# Editing a nanobody against a translation initiation inhibitor

The target is a translation initiation inhibitor from Gammaproteobacteria.

Target sequence: MLRHYNEPTLGIPSFPGSHLVMDDHYIYLSGLTAADLPDGAALLGDIRAETHQIMEYLSRLLAHAECTLDDSVRVDVHLTDLALQADFDAVYARWFSAPFYPTRTCTVSPQLAGGASVEVTLMARRPQQR

Starting nanobody, numbered sequentially along the chain: QVQLVESGGGLVQAGGSLRLSCAASGFTISTATLAWYRQAPGKQRELVAAINKNGDLFYADFVKGRFTISRGNAKNTVYLQMNSLSVEDTAVYYCATIISGAGEPPKKYWGQGTQVTVSS

Structure prediction before any mutation:
């Protein structure tokens, strides 16, 4: 059964998409940048602050589906510059239970919506009984 | 309140074995990630072994094959069976867990550590 959800504190998405879609097995999250977040404009250009706020909201979205970031199976990361990756990873890693990380791709995108430095897209698997 | 208490350390001759225990309270270990770390004098604390809620296992390259992490859910306790010990294994061994909350970074909790000393 397919369900759609938009987080009230984020408002209506500024693009034709939902914050979260889930089926019986998986949770699909739209890519987030700090520009999508309340008060996020003040963070733009600060990769550590952008990352923290993105991960916080991804965690809150997953909680709607009774999941945590440890249920993540796939993460796609878009940075405007690979020189930012070490600082991004220093914050990102704190949100998972090391060494058990989701699969990930990290690439460069020359420009991200709203002037953000990073965008994170995430897919999680719903917990199964037993 | 989350608490971790290690036991089972001590003095052992090279080639010997020890079994470390970590008794957990304030949470259920079957829903958490638990890990053993060690810290030798003058060195950084390093991951030794870990087990997650799904039963996936991790071992650092230096301990592969000699140590086994396991958990006893009925006793809410995680174990580290250490075989074929060498002097390089001498360290304080710490149990750790990570507890997640919605919208907050996971919090890491540590036990107080148990000393393992391997003599030649």
């Amino acid at each position: 059964m397919l369900r759609h959800y938009n987080e009230p504190t984020l408002g209506i998405p500024s693009f034709p998409g939902s914050h979260l879609v889930m089926d019986d097995h998986y949770i699909y999250l739209s890519g987030l940048t700090a520009a999508d977040l309340p008060d996020g404009a003040a963070l733009l250009g600060d990769i550590r602050a952008e990352t923290h706020q993105i991960m916080e909201y991804l965690s809150r979205l997953l909680a709607h589906a009774e999941c945590t970031l440890d249920d993540s199976v796939r993460v796609d990361v878009h940075l405007t510059d690979l020189a930012l990756q070490a600082d991004f990873d220093a914050v990102y890693a704190r949100w998972f239970s090391a060494p058990f990380y989701p699969t990930r791709t990290c690439t460069v995108s020359p420009q991200l919506a709203g002037g953000a430095s990073v965008e994170v897209t995430l897919m999680a698997r719903r917990p199964q009984q037993r | 309140q989350v608490q971790l208490v290690e036991s089972g350390g001590g003095l052992v001759q090279a080639g010997g074995s020890l079994r470390l225990s970590c008794a957990a309270s304030g949470f259920t270990i079957s829903t958490a990630t638990l890990a053993w770390y060690r810290q030798a004098p003058g060195k950084q604390r390093e991951l030794v072994a870990a087990i997650n809620k799904n039963g996936d296992l991790f071992y650092a390259d230096f301990v592969k094959g000699r140590f086994t992490i396991s958990r006893g859910n009925a006793k809410n306790t995680v174990y580290l069976q250490m075989n074929s010990l060498s002097v390089e294994d001498t360290a304080v061994y710490y149990c750790a867990t990570i507890i997640s909350g919605a919208g907050e970074p996971p919090k890491k909790y540590w036990g107080q550590g148990t000393q393992v000393t391997v003599s030649s």

All structures and binding outcomes here are computed predictions, not measurements.

## Trial 1: A50L

Binder A50, in CDR2, rests against target F100. Our model estimates that A50L leaves binding about where it was.

Leucine reaches target P99 as well as F100, and binder S100 gains a hydrogen bond to target D70. However, binder T33 loses target S97 and F100, and binder L47 loses target P99, so gains and losses probably cancel. The starting design remains the incumbent, the best design so far.

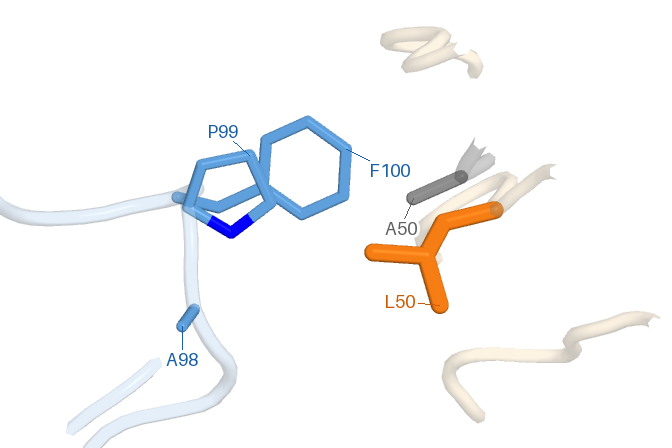
A50L beside target A98, P99 and F100, with the old side chain gray, the new one orange and target residues blue. Here and below, any dashes link polar atoms that lie close in one sampled model; the discussion ignores those that don't recur across predictions.

## Trial 2: A102V

In CDR3, binder A102 only grazes target S59 and A63. With A102V, predicted binding improves over the incumbent.

Valine settles against target R60 and A63. Its two extra methyl groups likely cover a stretch of helix that alanine can hardly reach. A102V is carried forward.

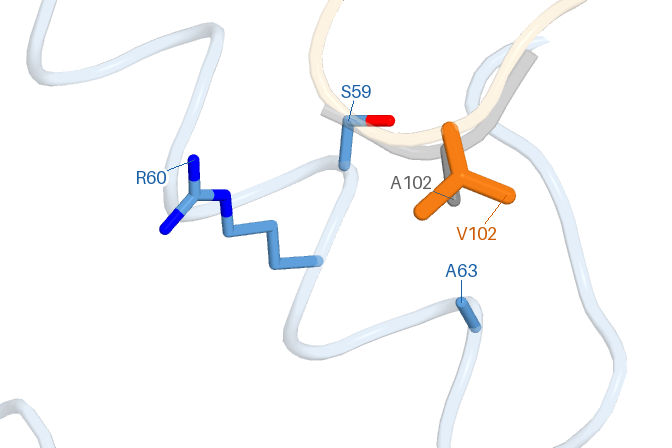
A102V beside target S59, R60 and A63.

## Trial 3: I98T+E104L

Both edits lie in CDR3, where I98 leans on target S97 and E104 brushes target W95. Carrying I98T+E104L, the binder is expected to attach about as firmly as the incumbent.

The threonine hydrogen-bonds to target S97, while the leucine still makes little contact with W95. Binder A50 gains target P99, and binder S100 loses its packing against target T68. These exchanges seem to balance, and neither edit is kept.

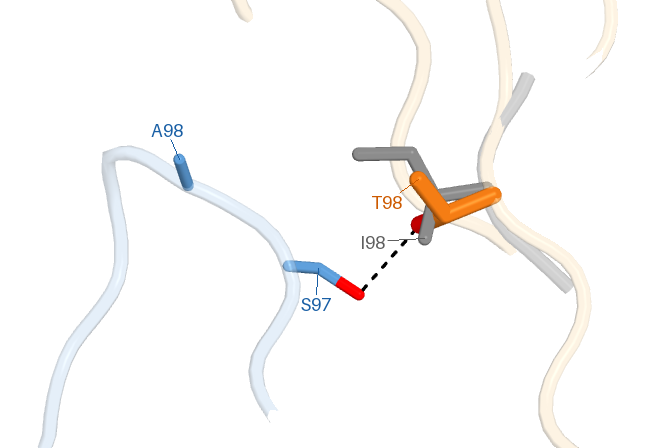
I98T beside target S97 and A98.

## Trial 4: P106L

Binder P106, in CDR3, lies against target W95. The modeled complex suggests that P106L loosens binding relative to the incumbent.

Unlike proline, leucine has a backbone NH, and it forms a main-chain hydrogen bond with target R94. It also touches target W95, F96 and S97, although binder S100 comes away from target T68. The contacts do not readily explain the decline; losing proline's rigidity may cost more than they return. The edit is dropped.

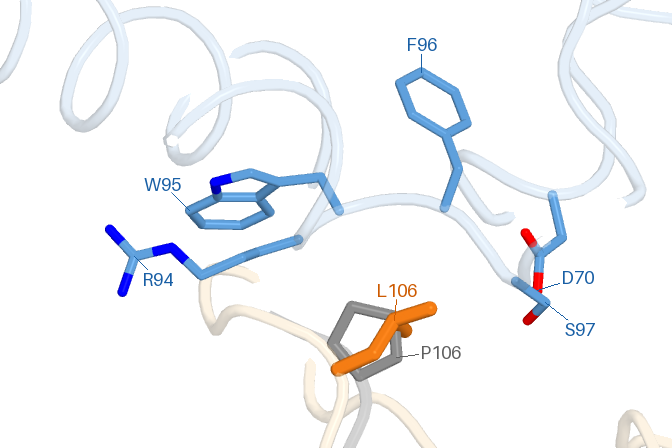
P106L with target D70 and R94 through S97.

## Trial 5: L57K

Binder L57, in CDR2, has only glancing contact with target F100. With L57K, computed binding comes out about equal to the incumbent's.

Lysine is just as peripheral, which probably explains why adding a charge matters so little. L57 stays.

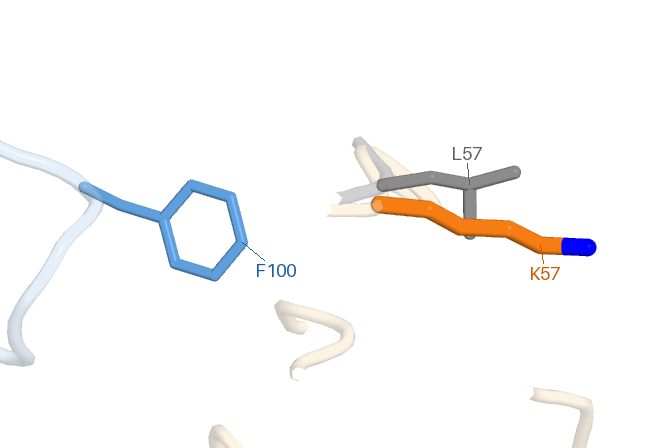
L57K near target F100.

## Trial 6: N52F+S100L

Binder N52, in CDR2, sits against target F100. Binder S100, in CDR3, touches target T68 and hydrogen-bonds to D70. Our model estimates that N52F+S100L greatly diminishes binding.

The binder can no longer be placed reliably, so there are no new contacts to read. Leucine lacks a hydroxyl to offer the aspartate, and phenylalanine may crowd the target's ring. Either could be responsible, and both are discarded.

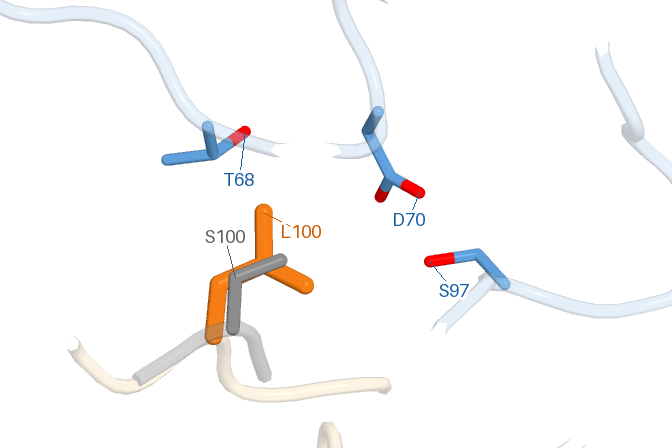
S100L with target T68, D70 and S97.

## Trial 7: P105F+P106W

These neighboring CDR3 prolines both rest on target W95. For P105F+P106W, predicted binding deteriorates sharply against the incumbent.

No trustworthy arrangement of the complex emerges. Replacing two compact, rigid residues with large aromatics plausibly disrupts the loop's fit. The incumbent stands.

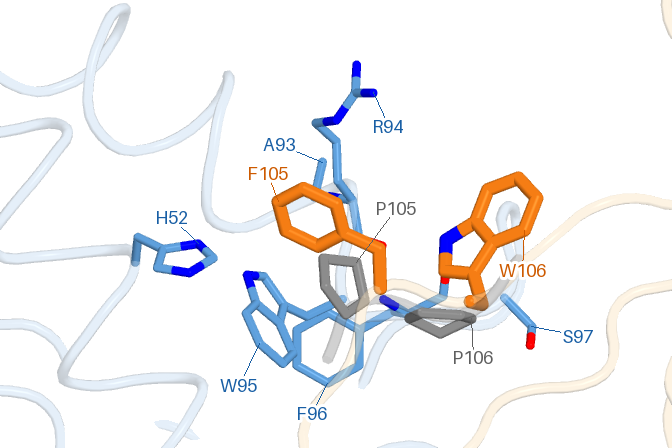
P105F+P106W with target H52 and A93 through S97.

## Trial 8: F58H+P106N

Binder F58, in CDR2, covers target P99 and F100, while binder P106 contacts target W95. Carrying F58H+P106N, the binder is predicted to attach more firmly.

Histidine keeps both of phenylalanine's partners. Asparagine retains target W95 and hydrogen-bonds to S97 and to the backbones of R94 and F96. Binder P105 also gains contact with target R94.

Leucine makes the same main-chain bond to R94 in trial 4 yet fares worse, so that bond alone is not enough. Asparagine's amide may better suit the polar groups of this target loop, though its effect cannot be separated from that of F58H. Both edits join the incumbent.

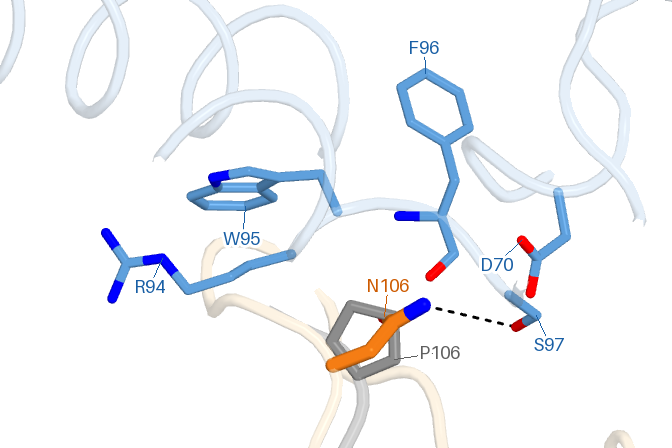
P106N with target D70 and R94 through S97.

## Trial 9: S100R+E104Q

Binder S100 hydrogen-bonds to target D70, and binder E104 skims target W95. The modeled complex suggests that S100R+E104Q loosens binding.

Arginine forms a salt bridge with target D70, lies along T68 and L69, and hydrogen-bonds to the W95 backbone. Glutamine remains marginal, and binder V102 loses target R60. That loss, or the cost of immobilizing and desolvating a long charged side chain, may outweigh the new contacts. Neither edit is kept.

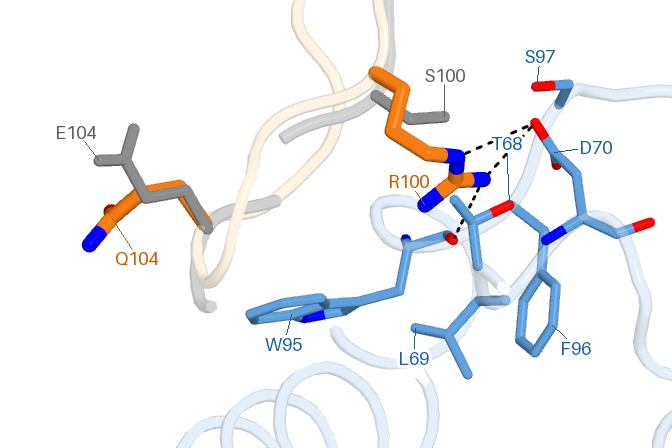
S100R+E104Q with target T68, L69, D70 and W95 through S97.

## Trial 10: N52I+G103S

Binder N52 touches target F100, and the backbone of G103, in CDR3, hydrogen-bonds to target S59. With N52I+G103S, computed binding comes out far weaker than the incumbent's.

The binder's placement is too uncertain to interpret. The loop may need glycine's small size or backbone freedom, or branched isoleucine may fit poorly at binder position 52. The pair is dropped.

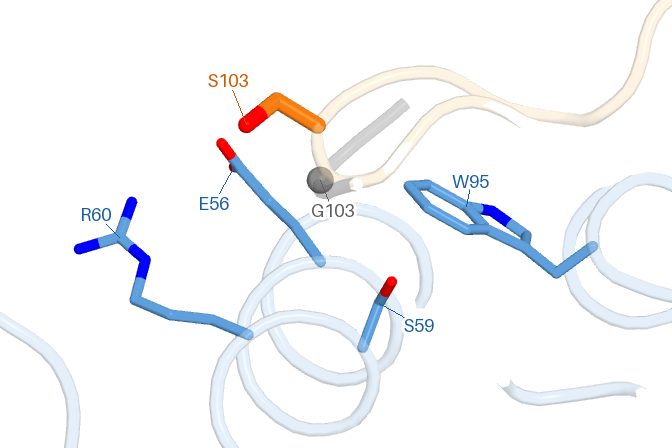
G103S with target E56, S59, R60 and W95.

## Trial 11: N54Y

Binder N54, in CDR2, has no consistent partner on the target. Our model estimates that N54Y makes little difference to binding.

Tyrosine reaches target D71 with a hydrogen bond, but this may merely replace one with water. N54 stays.

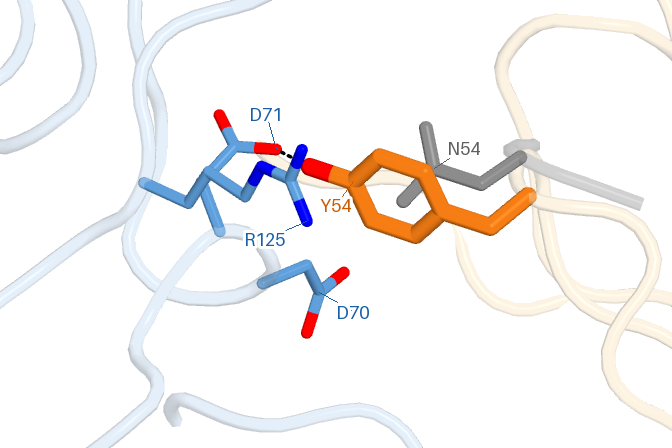
N54Y near target D70, D71 and R125.

## Trial 12: A50I

In the incumbent, binder A50 meets both target P99 and F100. For A50I, predicted binding holds steady.

Isoleucine touches the same pair, while binder T33 loses target F100 and binder L47 loses target P99. As with leucine, extra bulk seems only to displace neighboring contacts. Alanine is retained.

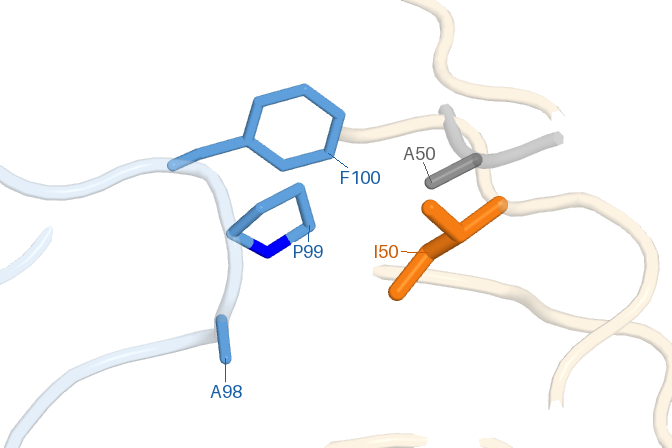
A50I beside target A98, P99 and F100.

## Trial 13: H58M+P105Q

Binder H58 lies over target P99 and F100, and binder P105 nestles among target H52, R94 and W95. Carrying H58M+P105Q, the binder is expected to attach less firmly.

Methionine preserves histidine's contacts, but glutamine loses target H52, and binder N106 loses its hydrogen bond to target S97. Proline may help position its neighbor, although H58M could also contribute to the decline. The incumbent is unchanged.

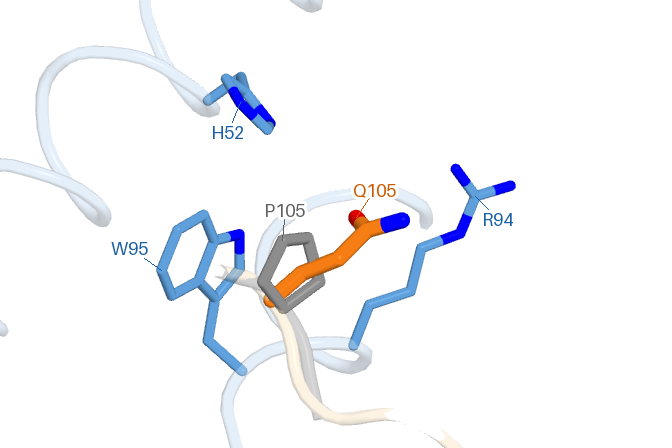
P105Q beside target H52, R94 and W95.

## Trial 14: N52W+P105Y

Binder N52 abuts target F100, while binder P105 contacts target H52, R94 and W95. The modeled complex suggests that N52W+P105Y loosens binding greatly.

Both aromatics keep those partners, and tyrosine adds target V91. Elsewhere, binder K53 loses its salt bridge to target D71, and binder D56 and V102 lose target F100 and R60, respectively. One or both large rings probably wedge the surfaces apart. Both edits are discarded.

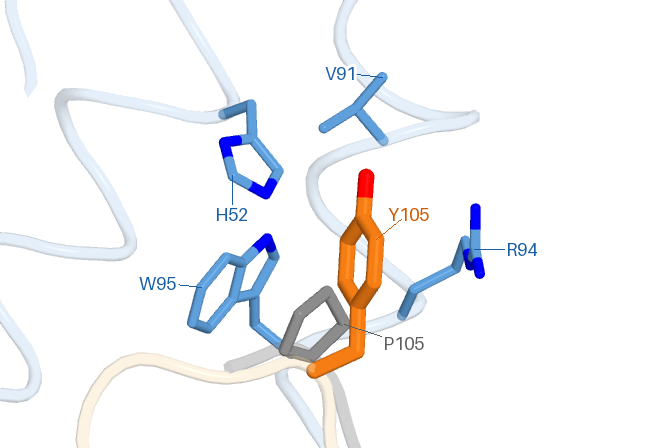
P105Y beside target H52, V91, R94 and W95.

## Trial 15: V102I+E104R

Binder V102 sits on target R60 and A63, and binder E104 hardly reaches target W95. With V102I+E104R, predicted binding comes out about level with the incumbent's.

Isoleucine makes the same contacts as valine, and arginine stays on the fringe. Valine appears to be large enough already, and the incumbent stands.

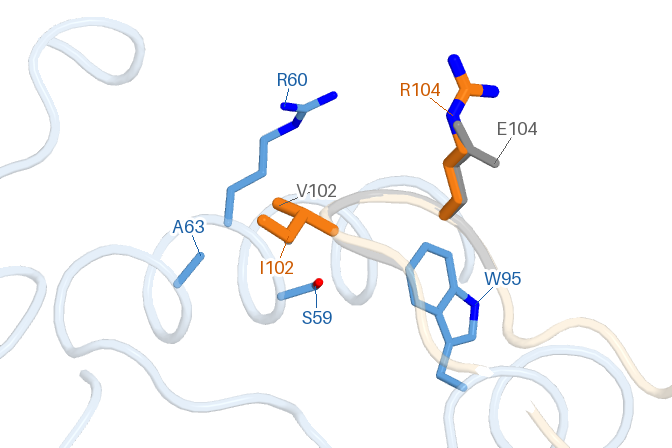
V102I+E104R with target S59, R60, A63 and W95.

## Trial 16: I98T+G101R

In CDR3, I98 rests against target S97, and G101 just brushes target S59. Our model estimates that I98T+G101R boosts binding.

Threonine touches target S97 without the hydrogen bond seen in trial 3, and arginine only grazes S59, so the contacts do not explain the gain. I98T brings no improvement when paired with E104L, but neither it nor G101R is tested alone. Both are carried forward.

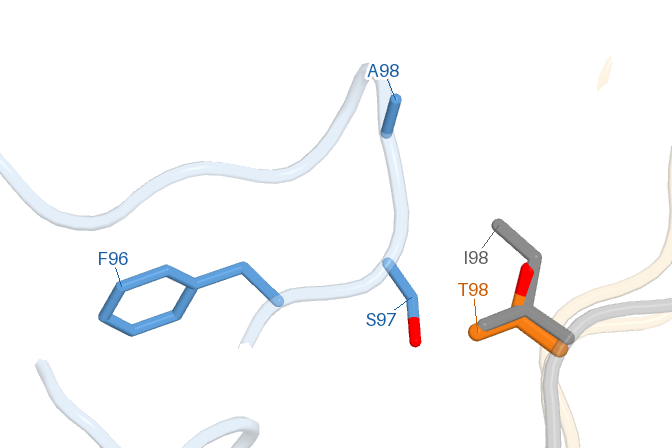
I98T beside target F96, S97 and A98.

## Trial 17: G103I+P105N

Binder G103 bonds through its backbone to target S59, and binder P105 fits against target H52, R94 and W95. For G103I+P105N, predicted binding deteriorates steeply against the incumbent.

The backbone bond survives, but the new asparagine misses target H52. Binder V102 also loses target R60, and binder N106 loses target W95. Removing a glycine and a proline together likely reshapes the loop. Neither edit is kept.

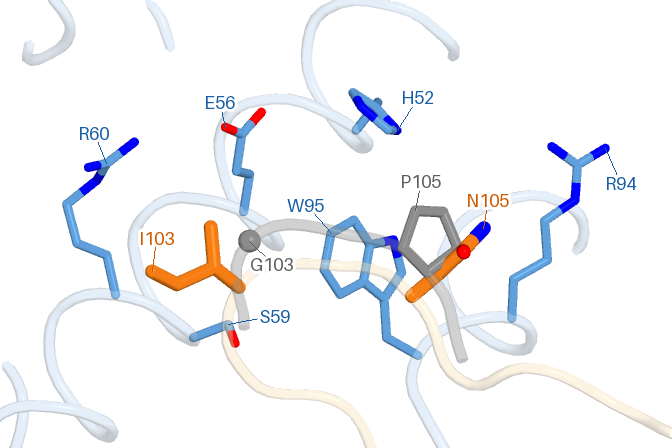
G103I+P105N with target H52, E56, S59, R60, R94 and W95.

## The final design

The best design is the incumbent from trial 16, carrying F58H+I98T+G101R+A102V+P106N. It is predicted to bind far better than the starting nanobody, and its interface is modeled with confidence.

Final sequence: QVQLVESGGGLVQAGGSLRLSCAASGFTISTATLAWYRQAPGKQRELVAAINKNGDLHYADFVKGRFTISRGNAKNTVYLQMNSLSVEDTAVYYCATTISRVGEPNKKYWGQGTQVTVSS

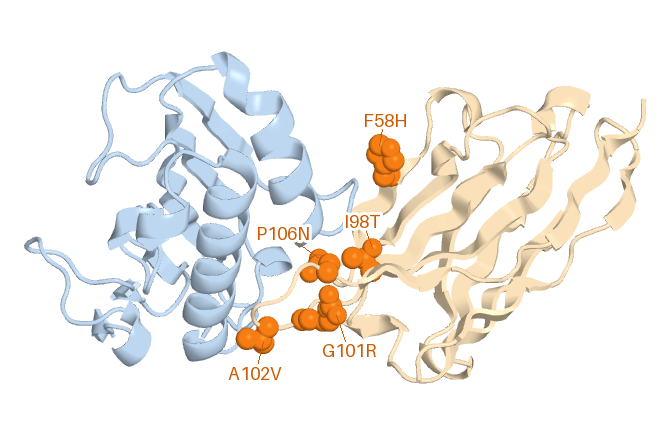
The whole final complex, with the target pale blue, the binder pale orange and side chains that differ from the start as orange spheres.

## What this target wants from a binder

Around target P99 and F100, the predictions favor a cradle formed by binder T33, L47, A50, N52, D56 and H58, with binder K53 forming a salt bridge to target D71. Alanine suffices at binder position 50, where larger residues only trade contacts.

In CDR3, they favor a medium-sized hydrophobic residue, valine or isoleucine, at 102 against target R60 and A63. A102V is the only gain traced to a single edit. They also favor a small hydrogen-bonding serine at 100 facing target D70, glycine at 103 beside target S59, and proline at 105 against target H52, R94 and W95. The best design adds a polar asparagine at 106, bonding to target R94, F96 and S97, and the pair T98 and R101, whose benefit is unexplained. Binder positions 54, 57 and 104 appear to offer little.

The predictions argue against bulky hydrophobic residues at binder position 52, longer side chains at 100, and replacing G103 or P105, though all of this evidence comes from paired edits. Leucine at 106 is unfavorable on its own. Overall, they favor compact side chains that add contact while leaving their neighbors' contacts intact.